# Designing an antibody Fv against a Fulvivirga carrier domain

The target was a carrier domain-containing protein from a Fulvivirga species.

Target sequence: MKVMQKVTKEYLVEWIKKEISHETGIEVPLVDVHTELINFRIDSIQTGAILQKLEKVLNLELGILMFWDYPTIDKLTDYLIEEINKKS

Starting Fv, numbered sequentially along each chain: VH: QVHLVQSGAEVKKPGASVKVSCKASGYTFTDRIMHWVRQAPGQRLEWMGWITGRIGRTRYSQKFQDRVTITRDTSASTAYMELSSLRSEDTAVYYCALNPGDSLFIVLGIWGQGTMVTVSS VL: DIVMTQSPDSLAVSLGERATINCKSSQNILSNHNGLNYLAWYQQKPGQPPKLLFYWASTRASGVPDRFSGSGSGTDFTLTISSLQAEDVAVYYCHQGYLYTATFGGGTKVEIK

Predicted structure:
Amino acid sequence: MKVMQKVTKEYLVEWIKKEISHETGIEVPLVDVHTELINFRIDSIQTGAILQKLEKVLNLELGILMFWDYPTIDKLTDYLIEEINKKS
Amino acid sequence: QVHLVQSGAEVKKPGASVKVSCKASGYTFTDRIMHWVRQAPGQRLEWMGWITGRIGRTRYSQKFQDRVTITRDTSASTAYMELSSLRSEDTAVYYCALNPGDSLFIVLGIWGQGTMVTVSS
Amino acid sequence: DIVMTQSPDSLAVSLGERATINCKSSQNILSNHNGLNYLAWYQQKPGQPPKLLFYWASTRASGVPDRFSGSGSGTDFTLTISSLQAEDVAVYYCHQGYLYTATFGGGTKVEIK
């Protein structure tokens, strides 16, 4: 009933792990949330694709600067939860 | 037009610190990434690090990470680079430069005029 | 760190002749997905800050004359000035900007005859 009304950090972490896995070929359990995104060798086009999907799924306006500010899945998902909560 | 205006030349003794400022105008300061690059006389350009305008996240070159601190003041649209424990080999021109922040590629399209820092005994 | 090696260190070329500057990276800086290289070229004249010439290896920055061209991929890159002009006397630097870090090449000084 209200399962999709509140996005959790755990949901976002798993979602982003899947996207990085698709872009890099790294298996999902091996995508470490504390590893900086640059260590997965993802580039600007891959990053842009992930960004576009995130904006659509979350109905948010985000920017690629987000990845400079929050360069790990752990930090990025904390930020995303804050942004989601602002739209209350 | 986008402009970067740096603080004036400085003369320092070994062991001191220097703090160079870079005032930005012509863009939304929080939308871009400020870099610092130095050049000793007759030497190559050396990238020192960057700071994001929005939250002030930094990354430093491994060479400088123990001595450099990059900060910013968003209300003043100004970035700062402080280098501590100065040595004579730190004598150089120090530049601020802008990265658009629209990709993960470091590209330095707009540069400040440079600040000469001389370290002499 | 990715090391950028330029050659030659200096180059003397007659007016109107071709100048060729090479840059080699210690690691592959080509994107696996889109074929874009994380390489930029800069021109620096005495007493001035650097000026961006090319990014993504071959994309011309605004205001850069047509006689300049950037080429190469992966680890080997070239900046070419097809017909050297007096105002092209400068030091030229290649620069990698891959993965949140940057390093510059040692520079190539271009002079007339």

All structures and binding effects described here were computed, and none were measured.

## The light-chain loop and its neighbours

Predicted binding for the VL N28S variant was about level with the starting design, which remained the incumbent. Neither asparagine nor serine made lasting contact with the target from this spot in CDR-L1, so there was probably little to gain or lose.

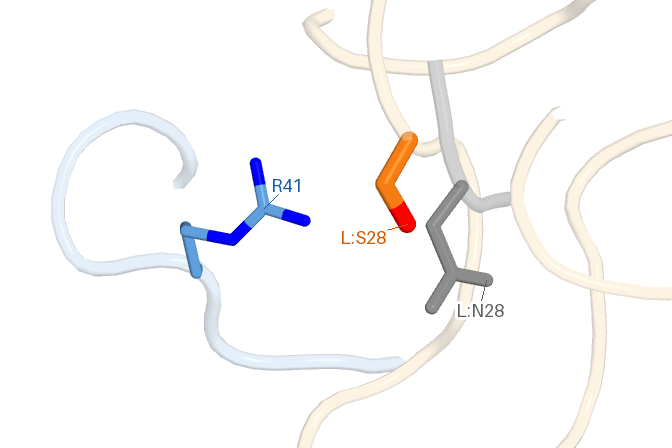
VL N28S near target R41, with the old side chain in gray, the new one in orange and target residues in blue. Dashes in these pictures mark polar contacts in a single prediction; a bond that most other predictions lack is treated as absent in the text.

With VL N34E, the target was predicted to be held more tightly, and this variant became the incumbent. Glutamate lay against target I45, just as asparagine had. The difference appeared next door, where VL N32 and H33 gained backbone hydrogen bonds to target D43, suggesting that the loop had settled into a better position.

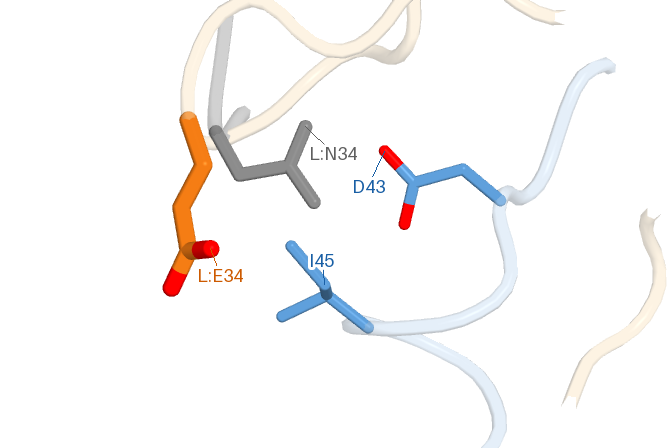
VL N34E with target D43 and I45.

When it came to VH R57N with VL H33K, modelled binding improved, and both were carried forward. VL H33 had made a backbone hydrogen bond to target D43 and touched I45 and Q46. Lysine instead formed a salt bridge with target E23 and lay along Q46 and A49. In CDR-H2, asparagine traded arginine's hydrogen bond to the target D69 backbone for one to the W68 backbone, and removed a positive charge from beside target K75. Both changes made electrostatic sense, but their contributions could not be separated.

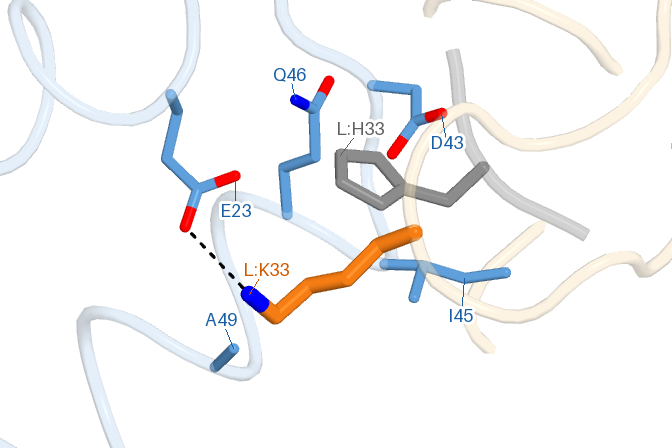
VL H33K with target E23, D43, I45, Q46 and A49.

## CDR-H3 and the surface around target I45

Computed binding strength for VH L104G was higher than for the incumbent, which it replaced. Leucine had rested against target S44, I45 and I64, whereas glycine kept only the backbone hydrogen bond to S44. Meanwhile, VL S31 gained a hydrogen bond to target D43, and VL N32 lost its hold on target Q46. Removing bulk may have let the loops seat differently, though the contacts did not fully explain the gain.

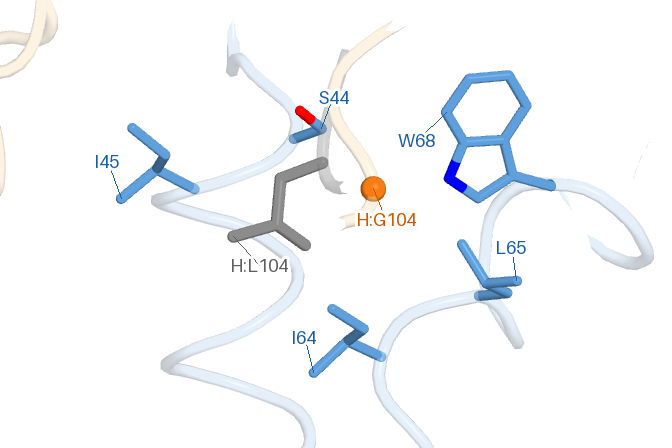
VH L104G with target S44, I45, I64, L65 and W68.

Adopting VH I33N with VL Y38I was expected to weaken the grip greatly, so neither was kept. VH I33 had covered target L65 and W68, which the polar asparagine only grazed. VL Y38 had touched target D43 and I45 and hydrogen-bonded to D43 and the backbone of S44 and I45. Isoleucine retained just the I45 contact. Two parts of the interface thinned at once, and either could have driven the loss.

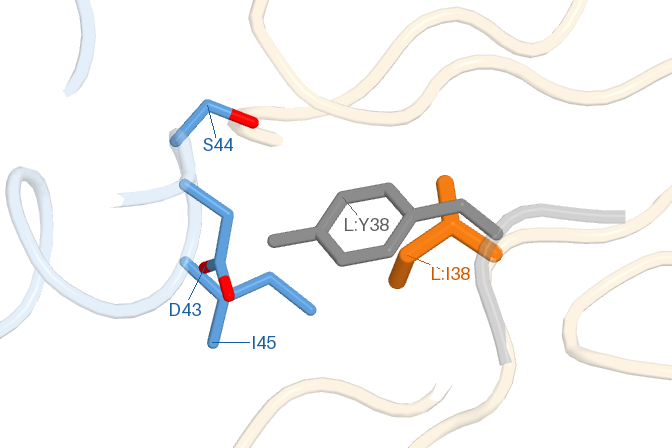
VL Y38I with target D43, S44 and I45.

For VH F105V with VL Y38F, predicted binding got better, making this the new incumbent. Phenylalanine at VL 38 gave up all of tyrosine's hydrogen bonds but kept its ring against target D43 and I45. At VH 105, phenylalanine had only brushed target S44, and valine brushed S44 and W68. The tyrosine hydroxyl thus looked dispensable, perhaps because burying a polar group has a cost, although the gain could have come from either substitution.

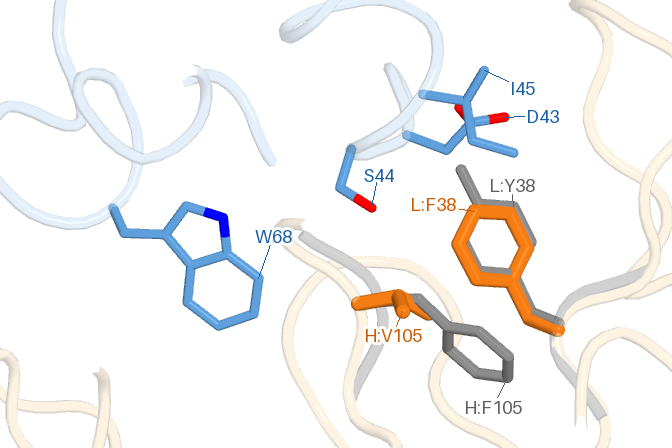
VL Y38F and VH F105V with target D43, S44, I45 and W68.

## Around target W68 and D43

The variant combining VH R54G and VL Y100F had lower predicted binding than the incumbent and was dropped. VH R54 had formed a salt bridge with target D69 and both touched and hydrogen-bonded to Y70, all of which glycine lost. At VL 100, phenylalanine kept tyrosine's contacts with target S44 and W68 and also lay against I38, D43 and T47, but lost the hydrogen bond to T47. The broader contact apparently did not make up for the polar interactions lost across the pair.

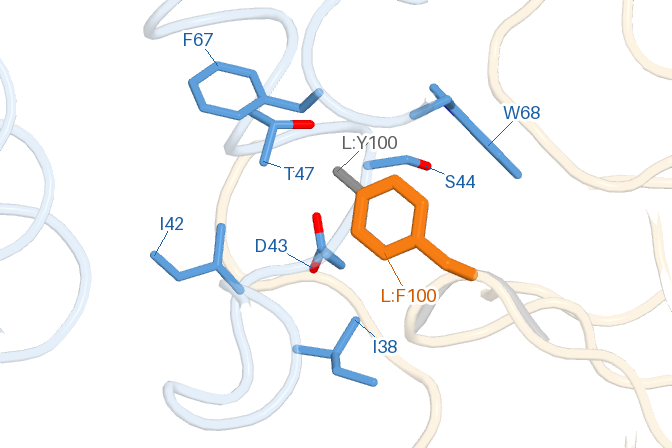
VL Y100F with target I38, I42, D43, S44, T47, F67 and W68.

With VH N57D, the modelled hold on the target was far weaker, and asparagine stayed. It had hydrogen-bonded to the backbone of target W68 and rested on D69, while aspartate only skimmed W68, D69 and P71. Although the two side chains are nearly the same shape, aspartate lacks the amide's hydrogen bond donor and brings a negative charge close to target D69. Both probably hurt.

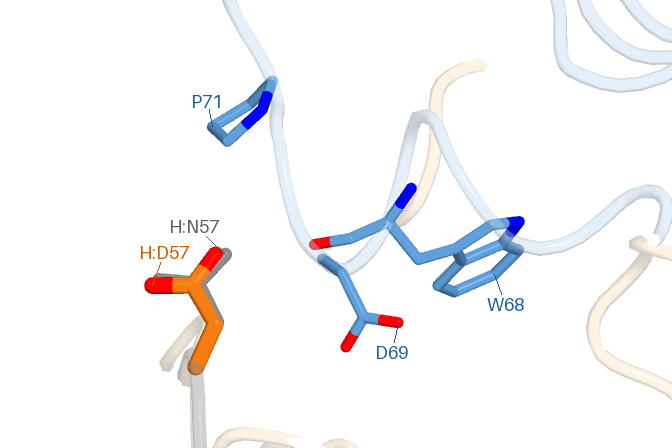
VH N57D with target W68, D69 and P71.

As for VL S31P, computed binding got worse, and the incumbent stood. Serine had hydrogen-bonded to target D43, which proline, with no donor to offer, hardly reached. Nearby VL K33 also lost its close fit against target E23, I45 and Q46, suggesting that the rigid ring disturbed the loop.

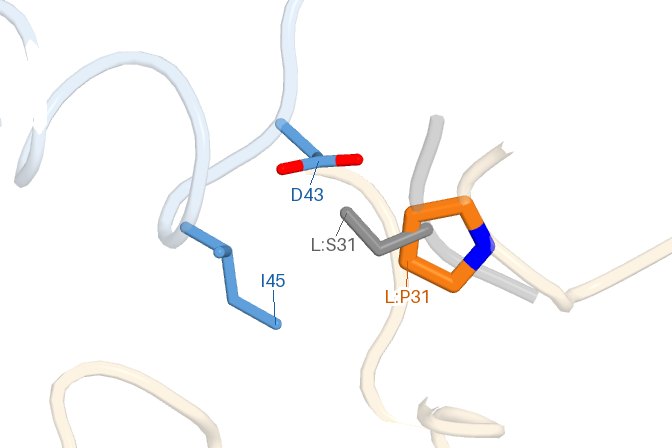
VL S31P with target D43 and I45.

Binding strength for VH I55H was predicted to fall below the incumbent's, so isoleucine was retained. Histidine preserved the contacts with target D69 and Y70 and even added a hydrogen bond to Y70. However, neighbouring VH R54 lost its salt bridge to target D69 and its interactions with Y70. The new bond seemed to come at the expense of a more valuable set.

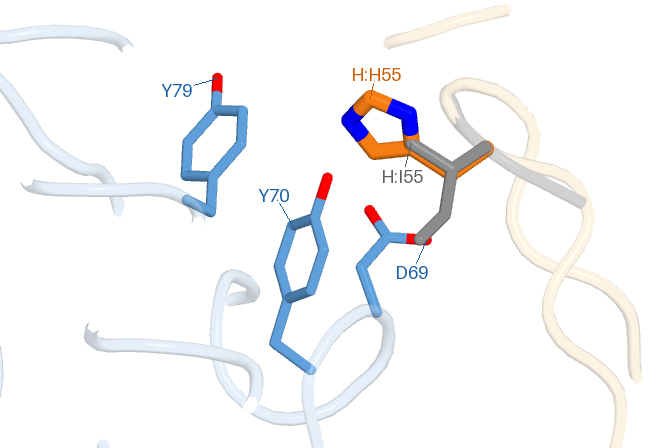
VH I55H with target D69, Y70 and Y79.

Taking on VH R32K and VL S31R was expected to loosen the hold, and the pair was set aside. VH R32 had been only a glancing neighbour of target L65, and lysine made no stable contact. Arginine at VL 31 lay against target I45 and Q46 and did not replace serine's hydrogen bond to D43, while VL K33 fitted less closely against target E23 and I45. The resemblance to the proline variant pointed toward VL 31, without ruling out a VH contribution.

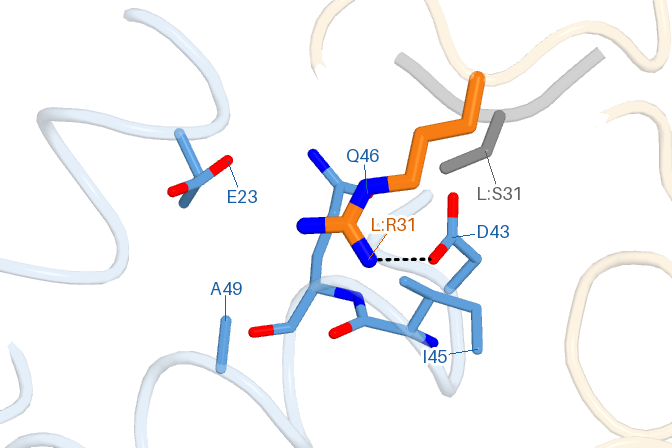
VL S31R with target E23, D43, I45, Q46 and A49.

## The heavy-chain loops and their light-chain neighbours

In the case of VH R59D, modelled binding worsened, and arginine stayed. It had formed a salt bridge with target E36 and leaned on I38. Aspartate engaged neither, most likely because it was much shorter and carried the same charge as E36.

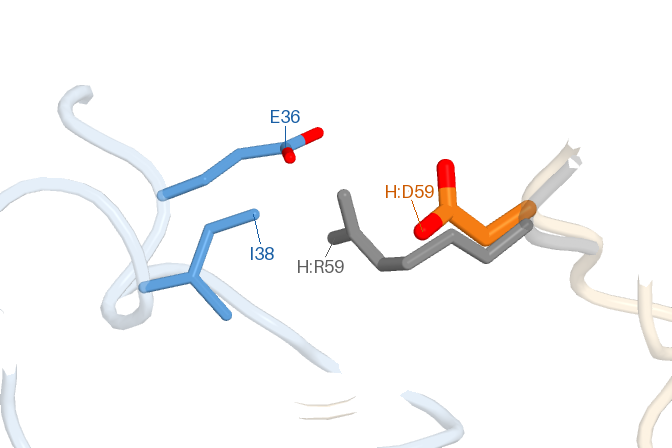
VH R59D with target E36 and I38.

Predicted strength for VH D102H was roughly equal to the incumbent's, and the substitution was not adopted. Both aspartate and histidine made only slight contact with target I64. This CDR-H3 side chain seemed too peripheral for its charge or shape to matter much.

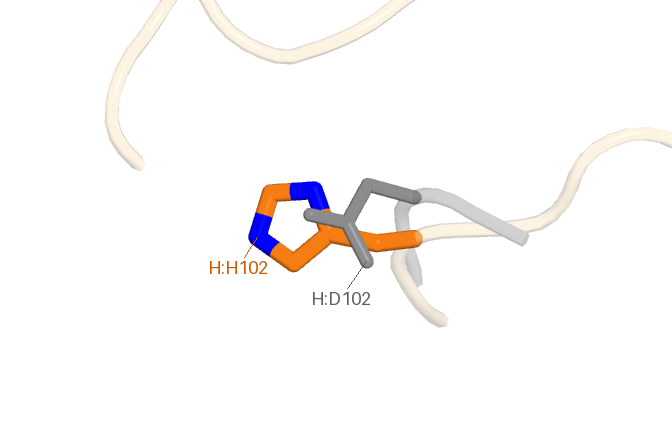
VH D102H, with no target residue close enough to be drawn.

With VH S103G, the target was predicted to be held about as tightly, again leaving the incumbent in place. Serine's faint contact with target I64 disappeared, as did the backbone hydrogen bond from VH G104 to target S44. New contacts, from VH V105 to target W68 and from VL S31 to target I45, may have offset those losses.

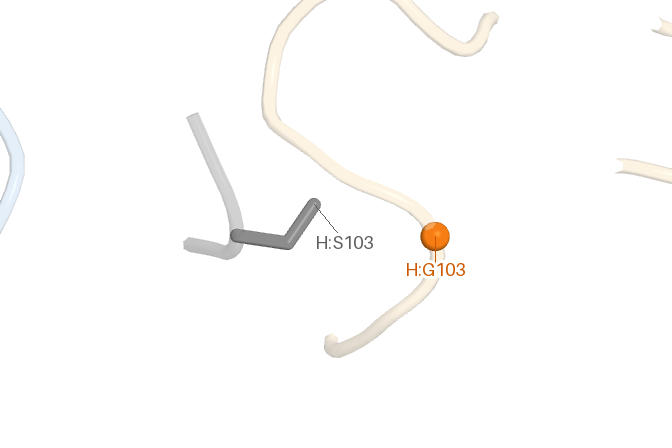
VH S103G, with the old binder laid onto the new pose and no target residue close enough to be drawn.

When it came to VH N57H with VL E34R, computed binding declined, and neither was carried forward. Histidine moved onto target P71, giving up asparagine's hydrogen bond to the W68 backbone and its contact with D69. Arginine at VL 34 kept the target I45 contact and formed a salt bridge with E23, but VL K33 lost its own bridge to E23 and its contacts with I45 and Q46. The salt bridge had merely changed hands, and either substitution could have caused the decline.

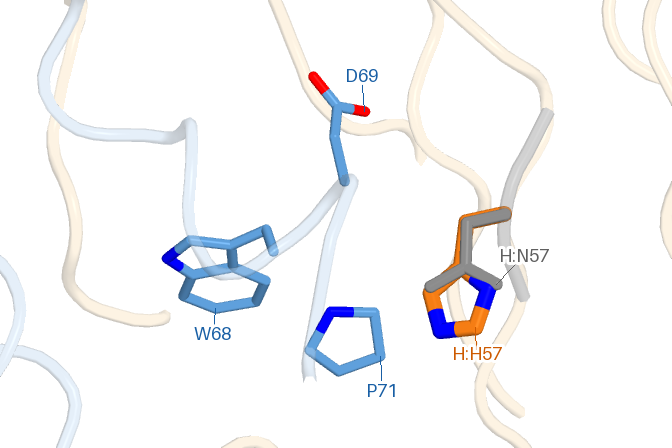
VH N57H with target W68, D69 and P71.

Predicted binding for VL F38Y with VL L99N was far below the incumbent's, so both were discarded. Tyrosine kept the ring contacts and restored hydrogen bonds to target D43 and the S44 and I45 backbone. In CDR-L3, leucine had spanned target I38, R41 and D43, whereas asparagine reached only I38, and VL Q27 lost its hydrogen bond to target R41. Since earlier incumbents had tolerated tyrosine, losing leucine was a plausible cause, though it was not tested alone.

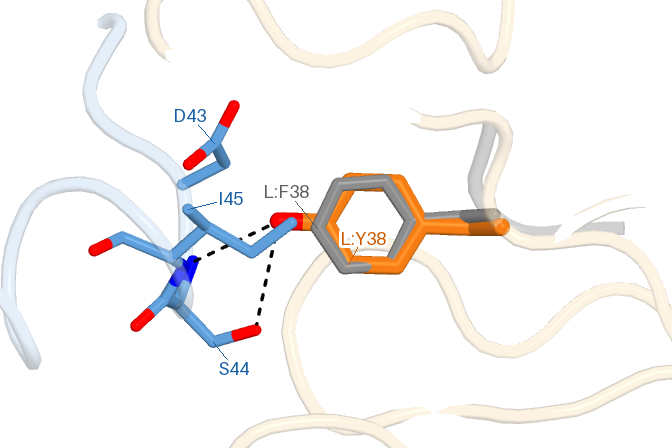
VL F38Y with target D43, S44 and I45.

## The whole interface

The best design carried VH R57N, L104G and F105V together with VL H33K, N34E and Y38F. It was predicted to bind far better than the starting Fv, with a confidently modelled interface.

Final sequence: VH: QVHLVQSGAEVKKPGASVKVSCKASGYTFTDRIMHWVRQAPGQRLEWMGWITGRIGNTRYSQKFQDRVTITRDTSASTAYMELSSLRSEDTAVYYCALNPGDSGVIVLGIWGQGTMVTVSS VL: DIVMTQSPDSLAVSLGERATINCKSSQNILSNKEGLNFLAWYQQKPGQPPKLLFYWASTRASGVPDRFSGSGSGTDFTLTISSLQAEDVAVYYCHQGYLYTATFGGGTKVEIK

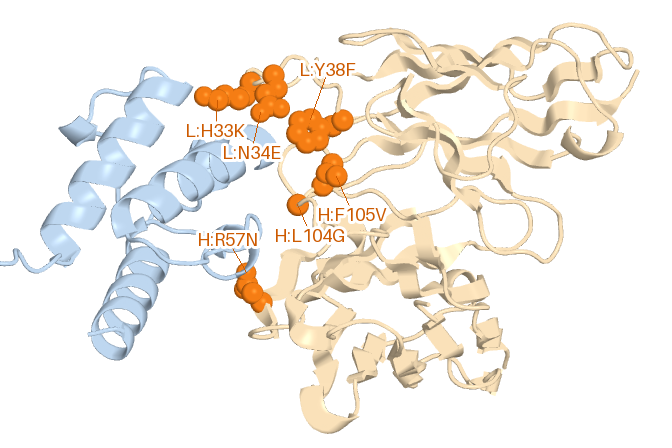
The final complex, with the target in pale blue, the binder in pale orange and side chains that differ from the start as orange spheres.

The predictions favored nonpolar cover for the target's hydrophobic residues. VH I33, W50 and I106 and VL Y100 surrounded target W68, VL F38, L36 and W56 met target I45, and VL L99 lay over target I38. Variants that put asparagine at VH 33 or VL 99 fared very poorly, though each carried a second substitution.

They also favored well-placed partners for the target's acids: VH R54 for D69, VH R59 for E36, VL K33 for E23, and a small donor, VL S31, for D43. A neutral amide suited VH 57, isoleucine at VH 55 left its VH R54 neighbour engaged, glycine beat leucine at VH 104, and glutamate beat asparagine at VL 34. VL 28, VH 102 and VH 103 tolerated the changes tried.

The models argued against aspartate at VH 57 or 59, proline and probably arginine at VL 31, and any new hydrogen bond or salt bridge that cost a neighbour its own.